Engineer: What is the target, and where does the binder sit?

Analyst: It is a DinB-like domain-containing protein from an unclassified member of the Actinomycetota, possibly just one domain of it. The site spans helices, strands and loops rich in acidic side chains. All structures and binding effects here are computed, not measured.

Engineer: The target sequence is: MSRQEIARPAGYAPGVGALLSMMEDCRSRTLGEVDRVFPQSIDTPTTWSGNSVGSLLYHIAAIELDWLFADILEEEFPEDTAQWFPHDVREESGRLTPVGGDDLDRHRARLAWVRGYTRAALATLSDDDLGMDRPAGDDGSVTVEWILHHLLQHEAEHRGQLAEIRTSLQS

The starting minibinder, 63 residues long and our first incumbent, is: LEELIARLPSQPTQMEARRQARKIERFLRREGYPEEERREYYREAVRYFDERFPASFADYLFS

Computed backbone of the complex, before any changes:
Amino acid sequence: MSRQEIARPAGYAPGVGALLSMMEDCRSRTLGEVDRVFPQSIDTPTTWSGNSVGSLLYHIAAIELDWLFADILEEEFPEDTAQWFPHDVREESGRLTPVGGDDLDRHRARLAWVRGYTRAALATLSDDDLGMDRPAGDDGSVTVEWILHHLLQHEAEHRGQLAEIRTSLQS
Amino acid sequence: LEELIARLPSQPTQMEARRQARKIERFLRREGYPEEERREYYREAVRYFDERFPASFADYLFS
Repeated sequence: MSRQEIARPAGYAPGVGALLSMMEDCRSRTLGEVDRVFPQSIDTPTTWSGNSVGSLLYHIAAIELDWLFADILEEEFPEDTAQWFPHDVREESGRLTPVGGDDLDRHRARLAWVRGYTRAALATLSDDDLGMDRPAGDDGSVTVEWILHHLLQHEAEHRGQLAEIRTSLQS
Repeated sequence: LEELIARLPSQPTQMEARRQARKIERFLRREGYPEEERREYYREAVRYFDERFPASFADYLFS
């Protein structure tokens, strides 16, 4: 059995690097699920939620982009964001936008495009920056560290939904 | 402030509206507004979001 560890990659402050490694481990597992998706299953909505593998993958990427730029960096989205995210994150009903017509390579590329910015942004942070406050709606606040943890949990939760959909459709 | 408000599209997406709320909060913070005034303005931006979109601002953040 190989040793399992959370690496602290070179080029990052130790705490920042550990969080990035946790996010990359989560992404590796997400991509493992994507590799098992049959192309014809990508856009099939479930009867219990209406979500599809495709809509969940789009959503995972969109939420990472939004938190990274709006809250961590406090910067405008890149100019080419609309090419990757032409849809709003939710419909008027509150359901996730049903993204259709993208193949798995497009979904992998969207995830990678956002993660490239995440890696670049985290390389600019110190461990002290992890404690910086950001407003969180009402009177509350979150820290940058909390946001990174939230993105990890968010992806893991939706990966679980994606895996359930895949298993249901392909068993 | 007025310039930031003028940049908001008449029919913004949820991402655009959330980002505008964050830009306004940042502007007020940099201009030295007291925290309670900044929070009140931000709370009004959250109300705008909740009136306009099916998912609440909190649901958007944590979904």

Take R18→N + E25→Y in binder helix 2. R18 forms salt bridges with target D66 and D71, while E25 touches target P135 and sits near the like-charged E74. Is this design a weaker or stronger partner?

Analyst: Weaker, the prediction says, and its placement is uncertain. Asparagine cannot replace those salt bridges, but either mutation could be responsible.

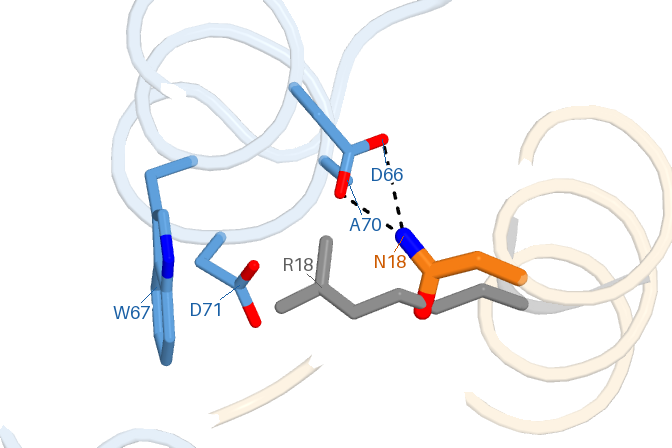
R18→N near target D66, W67 and D71, with the old side chain gray, the new one orange and target residues blue. In every panel, a dashed line is a polar contact in that particular model; the description keeps to bonds found in a majority of the models.

Engineer: R29, also in helix 2, pairs with target E74. Should R29→D bind worse than the incumbent?

Analyst: Yes, it is predicted to bind worse, with no reliable pose. An acid facing E74 probably turns attraction into repulsion.

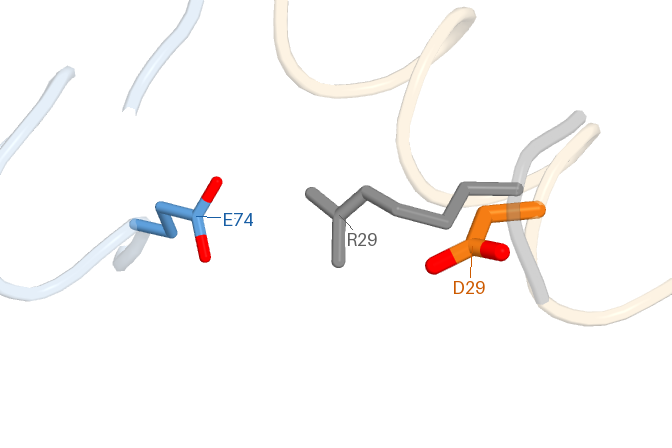
R29→D beside target E74.

Engineer: E35, in helix 3, has no steady target contact. Is the effect of E35→K on affinity positive, negative or null?

Analyst: Positive, as modelled, so this becomes the incumbent. K35 forms a salt bridge with target D139, and the charge reversal plausibly suits that acidic loop. Contacts shift elsewhere too: binder R18 gains target W67, while binder R19 loses its bridge to target E76.

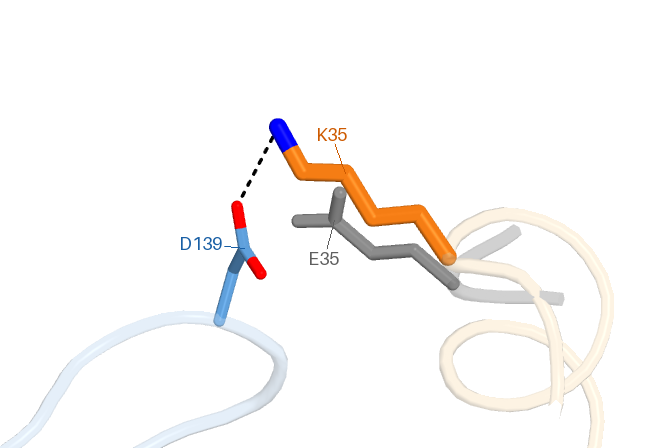
E35→K beside target D139, with the old binder laid onto the new pose.

Engineer: R29 now touches target P135 and hydrogen-bonds to the G140 backbone. Is R29→K an upgrade?

Analyst: No, a predicted downgrade, without a dependable pose. With both aspartate and lysine falling short, the position seems to need arginine's reach and hydrogen-bonding head as well as its charge.

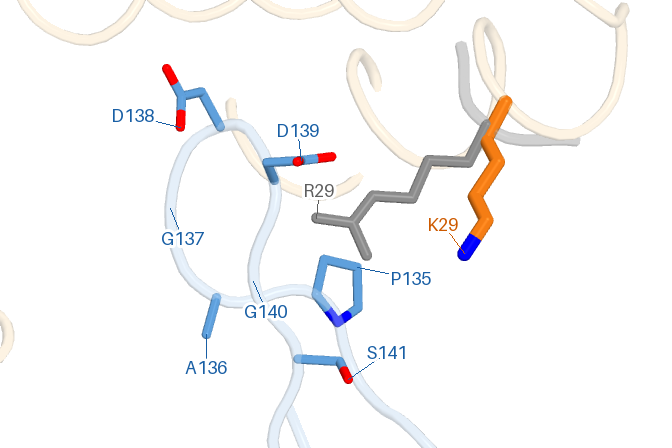
R29→K near target P135 and G140, with the variant laid onto the earlier pose.

Engineer: Binder loop residue P54 rests against target E92. Does P54→Y enhance binding?

Analyst: No, predicted binding is greatly diminished, and the binder cannot be placed with confidence. The large ring may crowd the target loop.

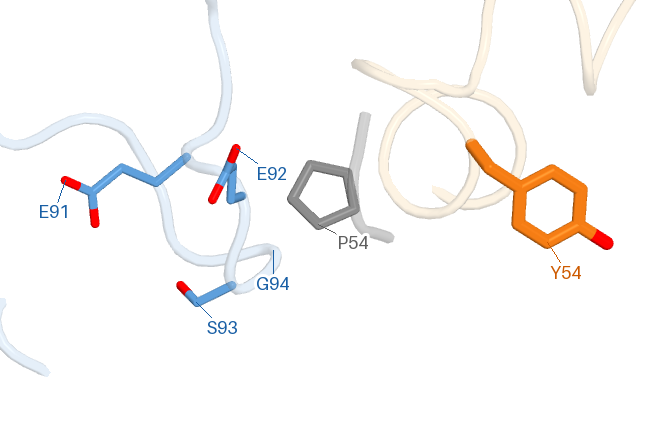
P54→Y near target E91 to G94, with the variant laid onto the earlier pose.

Engineer: R18 lies against target W67 and bridges to D66 and D71. Does R18→F make a weaker or stronger partner?

Analyst: Much weaker, by prediction, with no trustworthy pose. Phenylalanine offers a surface for W67 but nothing for the two acids, which suggests charge matters here.

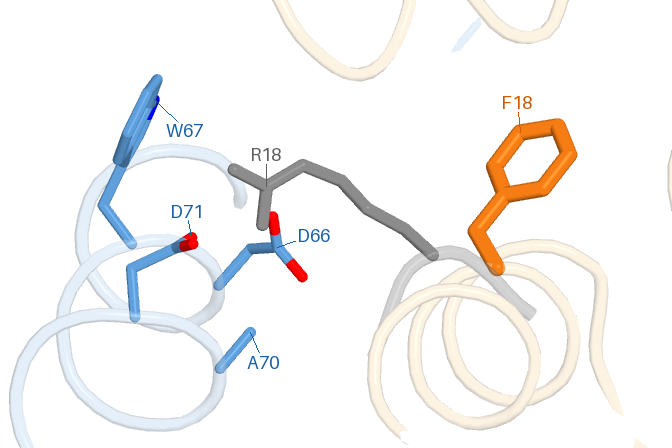
R18→F near target D66, W67 and D71.

Engineer: R18→N + E25→R changes that same arginine and the glutamate touching target P135. Should it bind worse than the incumbent?

Analyst: Yes, far worse in the prediction, and its position is unresolved. A new arginine at 25 apparently cannot make up for the one lost at 18, though neither mutation is isolated.

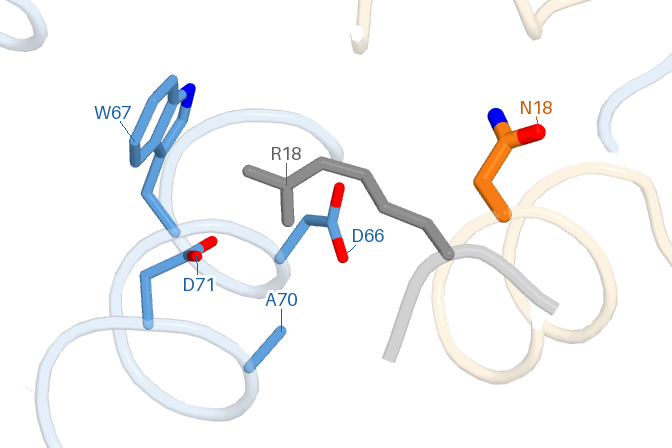
R18→N, one of the pair, near target D66, W67 and D71.

Engineer: R22, in helix 2, bridges to target D71 and hydrogen-bonds to the P135 backbone. Which way does R22→V move affinity?

Analyst: The computed effect is negative, and the pose is uncertain. Short, nonpolar valine can make neither interaction, which likely explains it.

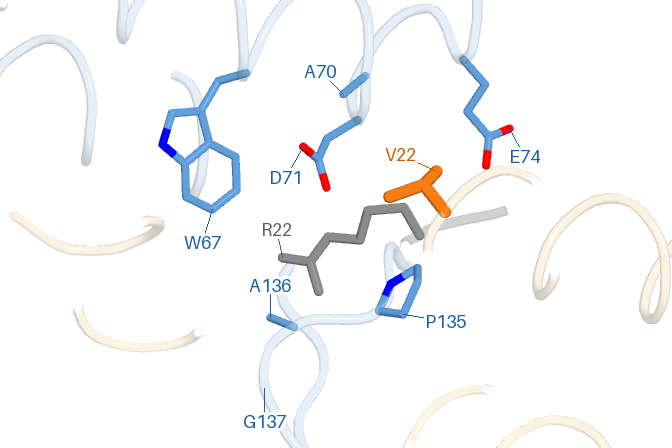
R22→V near target D71, E74 and P135.

Engineer: Q14, in the same helix, hydrogen-bonds through its backbone to target D88 and also bonds to the backbone of V89 and R90. Is Q14→E an upgrade?

Analyst: No, a large predicted downgrade, with no convincing placement. Glutamate keeps the shape but loses the amide's hydrogen-bond donor and brings negative charge beside D88. Both could hurt.

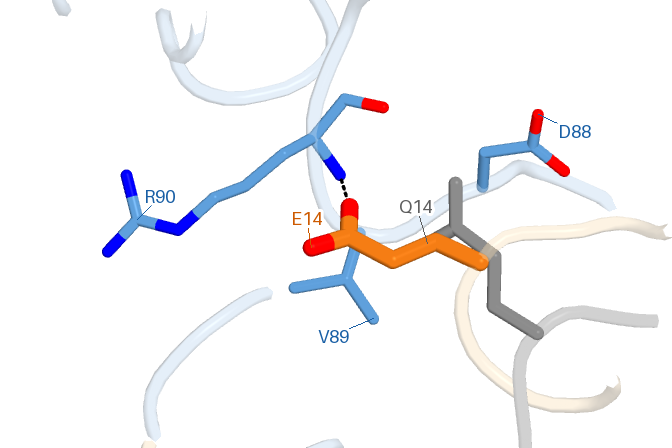
Q14→E beside target D88, V89 and R90.

Engineer: R39, in helix 3, forms a salt bridge with target D138. Is binding enhanced by R39→H?

Analyst: No, it is essentially unaltered in the model, so the incumbent stays. H39 touches D138 and hydrogen-bonds to it, which may be an adequate substitute.

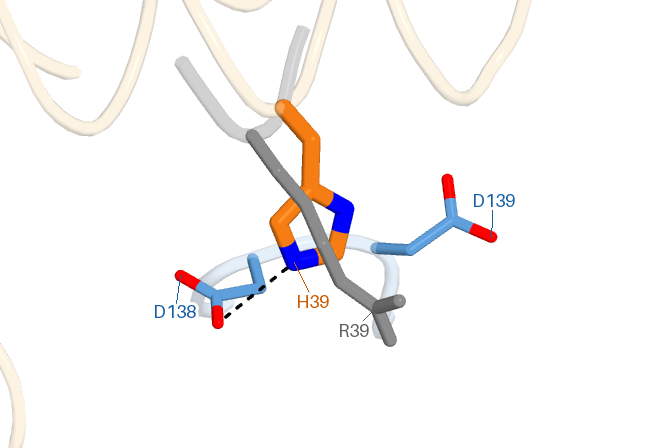
R39→H beside target D138 and D139.

Engineer: The binder's C-terminal S63 only grazes target R90, H150 and H154. Is S63→D weaker or stronger?

Analyst: Stronger, the prediction indicates, and it becomes the incumbent. D63 bridges to target R90, nestles against target H59 and I63, and hydrogen-bonds through its backbone to H150. The acid probably anchors the tail at a basic spot on an otherwise acidic surface.

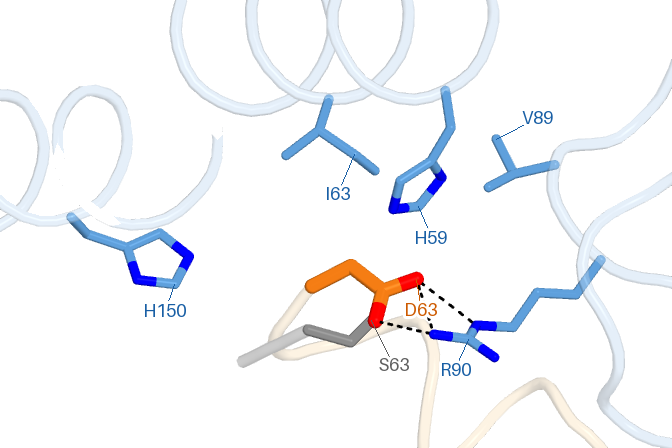
S63→D among target H59, I63, R90 and H150.

Engineer: Consider R19→Q + A45→V. R19, in helix 2, touches target A70, E75, E76 and F77, while A45, in helix 3, has no steady contact. Should this bind worse than the incumbent?

Analyst: No, it is expected to bind better, and both mutations carry forward. Q19 keeps A70, F77 and a hydrogen bond to the E75 backbone, while binder K23 gains a bridge to target E76. V45 makes no steady target contact. Neither mutation can be credited alone.

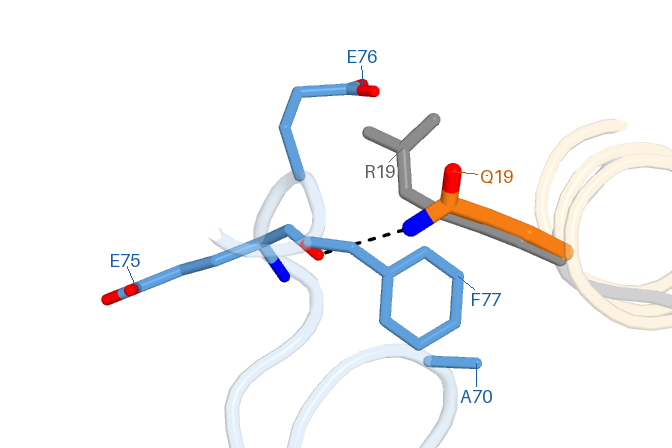
R19→Q, one of the pair, beside target A70, E75, E76 and F77.

Engineer: M15, in helix 2, sits against target A62, L65 and F77. Is the effect of M15→F positive, negative or null?

Analyst: Null, as computed, so methionine stays. The ring keeps those neighbors and reaches target D66, T81 and F85. This largely hydrophobic patch seems to accept either residue without rewarding extra contact.

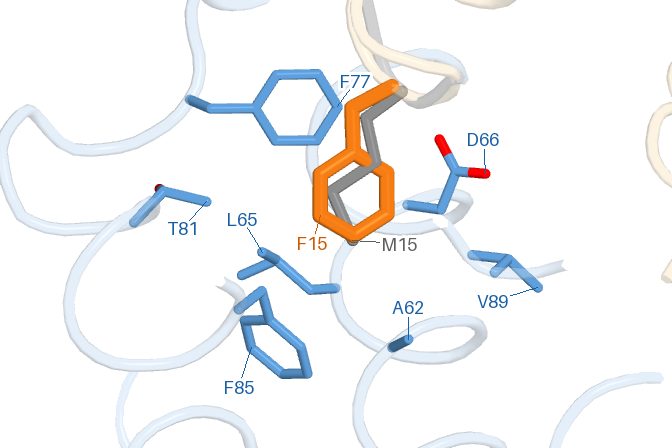
M15→F among target A62, L65, F77 and F85.

Engineer: D63→S reverts the tail residue that bridges to target R90. Is that an upgrade?

Analyst: No, a predicted downgrade. Serine merely brushes its target neighbors and the bridge is gone, supporting the idea that the carboxylate holds the tail.

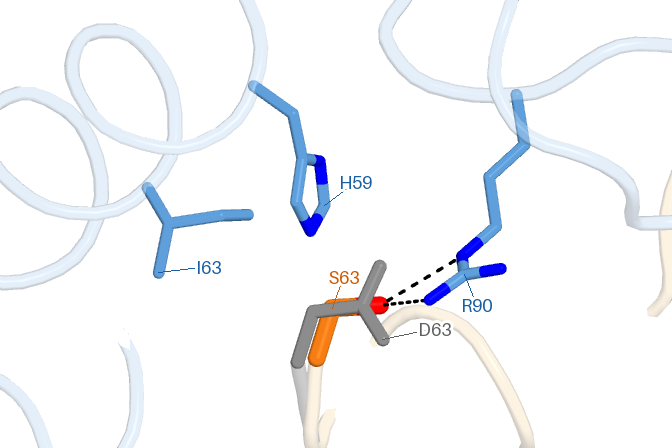
D63→S near target H59, I63 and R90.

Engineer: Back at P54, which touches target E92, does P54→G enhance binding?

Analyst: Yes, predicted binding is enhanced, making this the incumbent. G54 hardly reaches E92, but binder S56 now meets it, and binder D59 and Y60 gain contact with target R90 and D66 respectively. Given the tyrosine result, a small, flexible residue may let helix 4 settle closer.

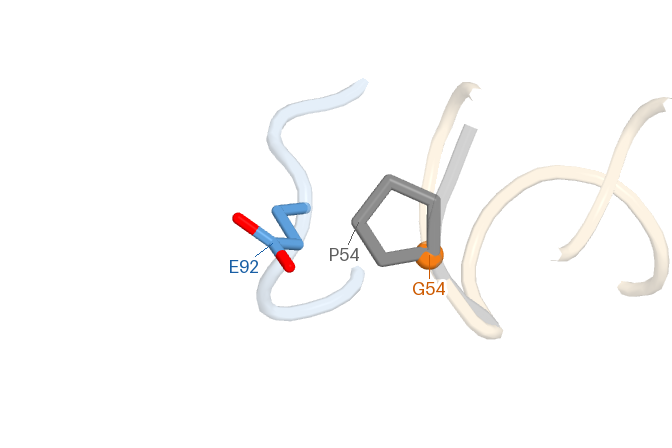
P54→G near target E92.

Engineer: D63 still lies against target H59 and I63 and pairs with R90. Is D63→I a weaker or stronger partner?

Analyst: Far weaker, as modelled. The isoleucine touches target A136 instead, while binder S56 and D59 lose their contacts with target E92 and R90. Without the acid, the tail appears to shift and disturb helix 4.

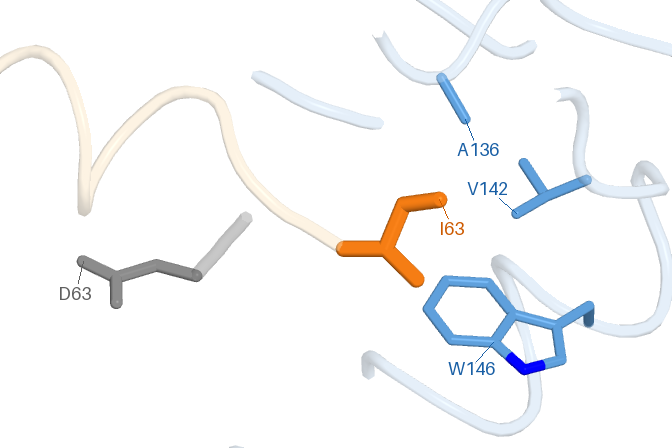
D63→I near target A136, V142 and W146, with the old binder laid onto the new pose.

Engineer: R18 currently touches target W67 and bridges to D71. Should R18→K bind worse than the incumbent?

Analyst: No, predicted binding is about the same, and arginine stays. K18 bridges to target D66 and D71. Set beside phenylalanine and the asparagine designs, this suggests positive charge is the main requirement.

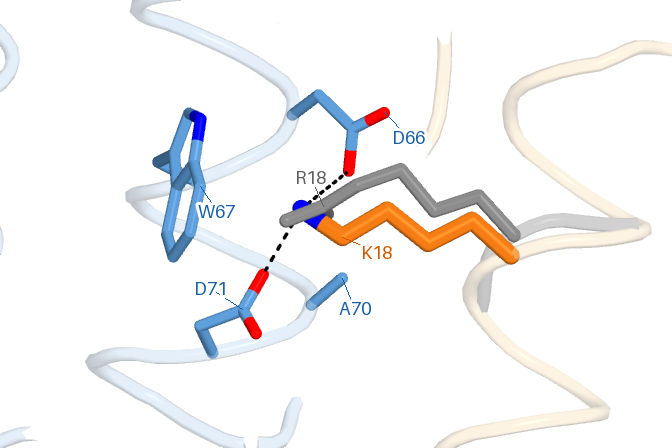
R18→K near target D66, W67 and D71.

Engineer: L28, in helix 2, has no steady target contact. What does L28→A do to affinity?

Analyst: The predicted effect is null, so it is not kept. Alanine makes no steady contact either, consistent with a position outside the interface.

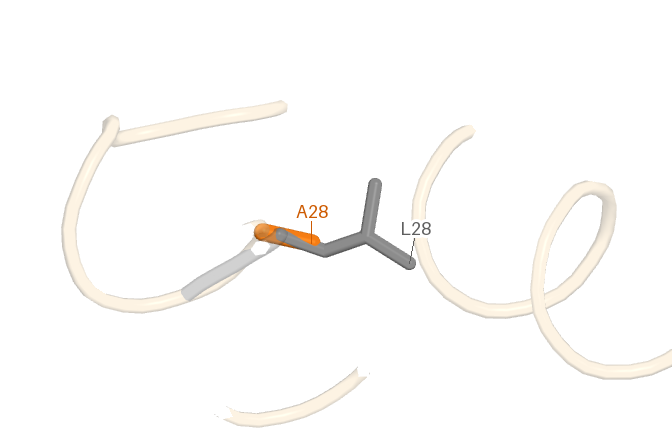
L28→A, with no target residue close enough to draw.

Engineer: R39 touches target D138 and D139, bridging to D138. Is R39→K an upgrade?

Analyst: No, more of a sidegrade in the prediction, and the incumbent stands. K39 touches both acids without the bridge. As with histidine, that bridge seems dispensable.

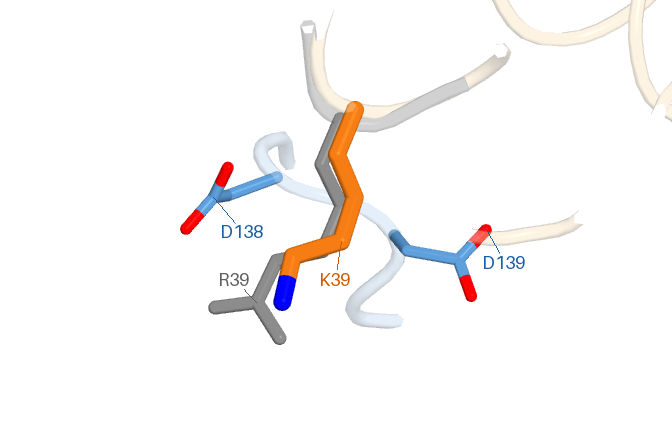
R39→K beside target D138 and D139.

Engineer: Which design is best overall?

Analyst: The one carrying R19→Q + E35→K + A45→V + P54→G + S63→D. It is predicted to bind far better than the start, with a confidently modelled interface. Its sequence is: LEELIARLPSQPTQMEARQQARKIERFLRREGYPKEERREYYREVVRYFDERFGASFADYLFD

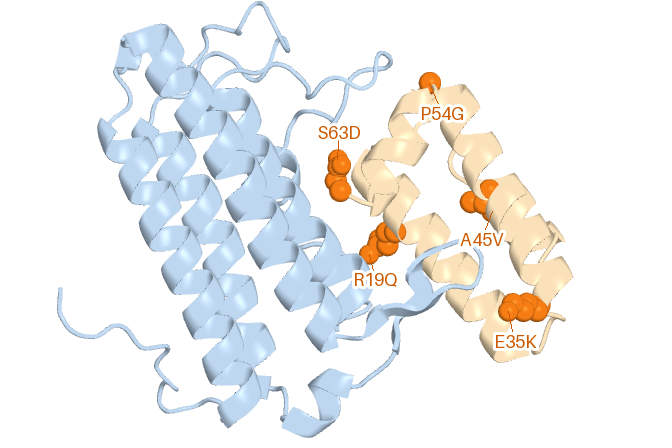
The final complex, with the target pale blue, the binder pale orange and side chains that differ from the start as orange spheres.

Engineer: What does this target want from a binder?

Analyst: The predictions favor a positively charged helix 2: arginine or lysine at 18 and arginine at 22 facing target D71, and arginine specifically at 29 by target D139 to S141. They favor glutamine at 14 for the target's D88 to R90 backbone, and methionine or phenylalanine at 15 for its hydrophobic patch. Q19 and V45 are supported only as a pair.

In helix 3, lysine at 35 suits target D139, while 39 accepts arginine, lysine or histidine. Further along, they favor glycine at 54 and aspartate at 63 to meet target R90. They disfavor acids at 14 or 29, nonpolar replacements at 18 or 22, a bulky ring at 54, and removing the acid from the tail.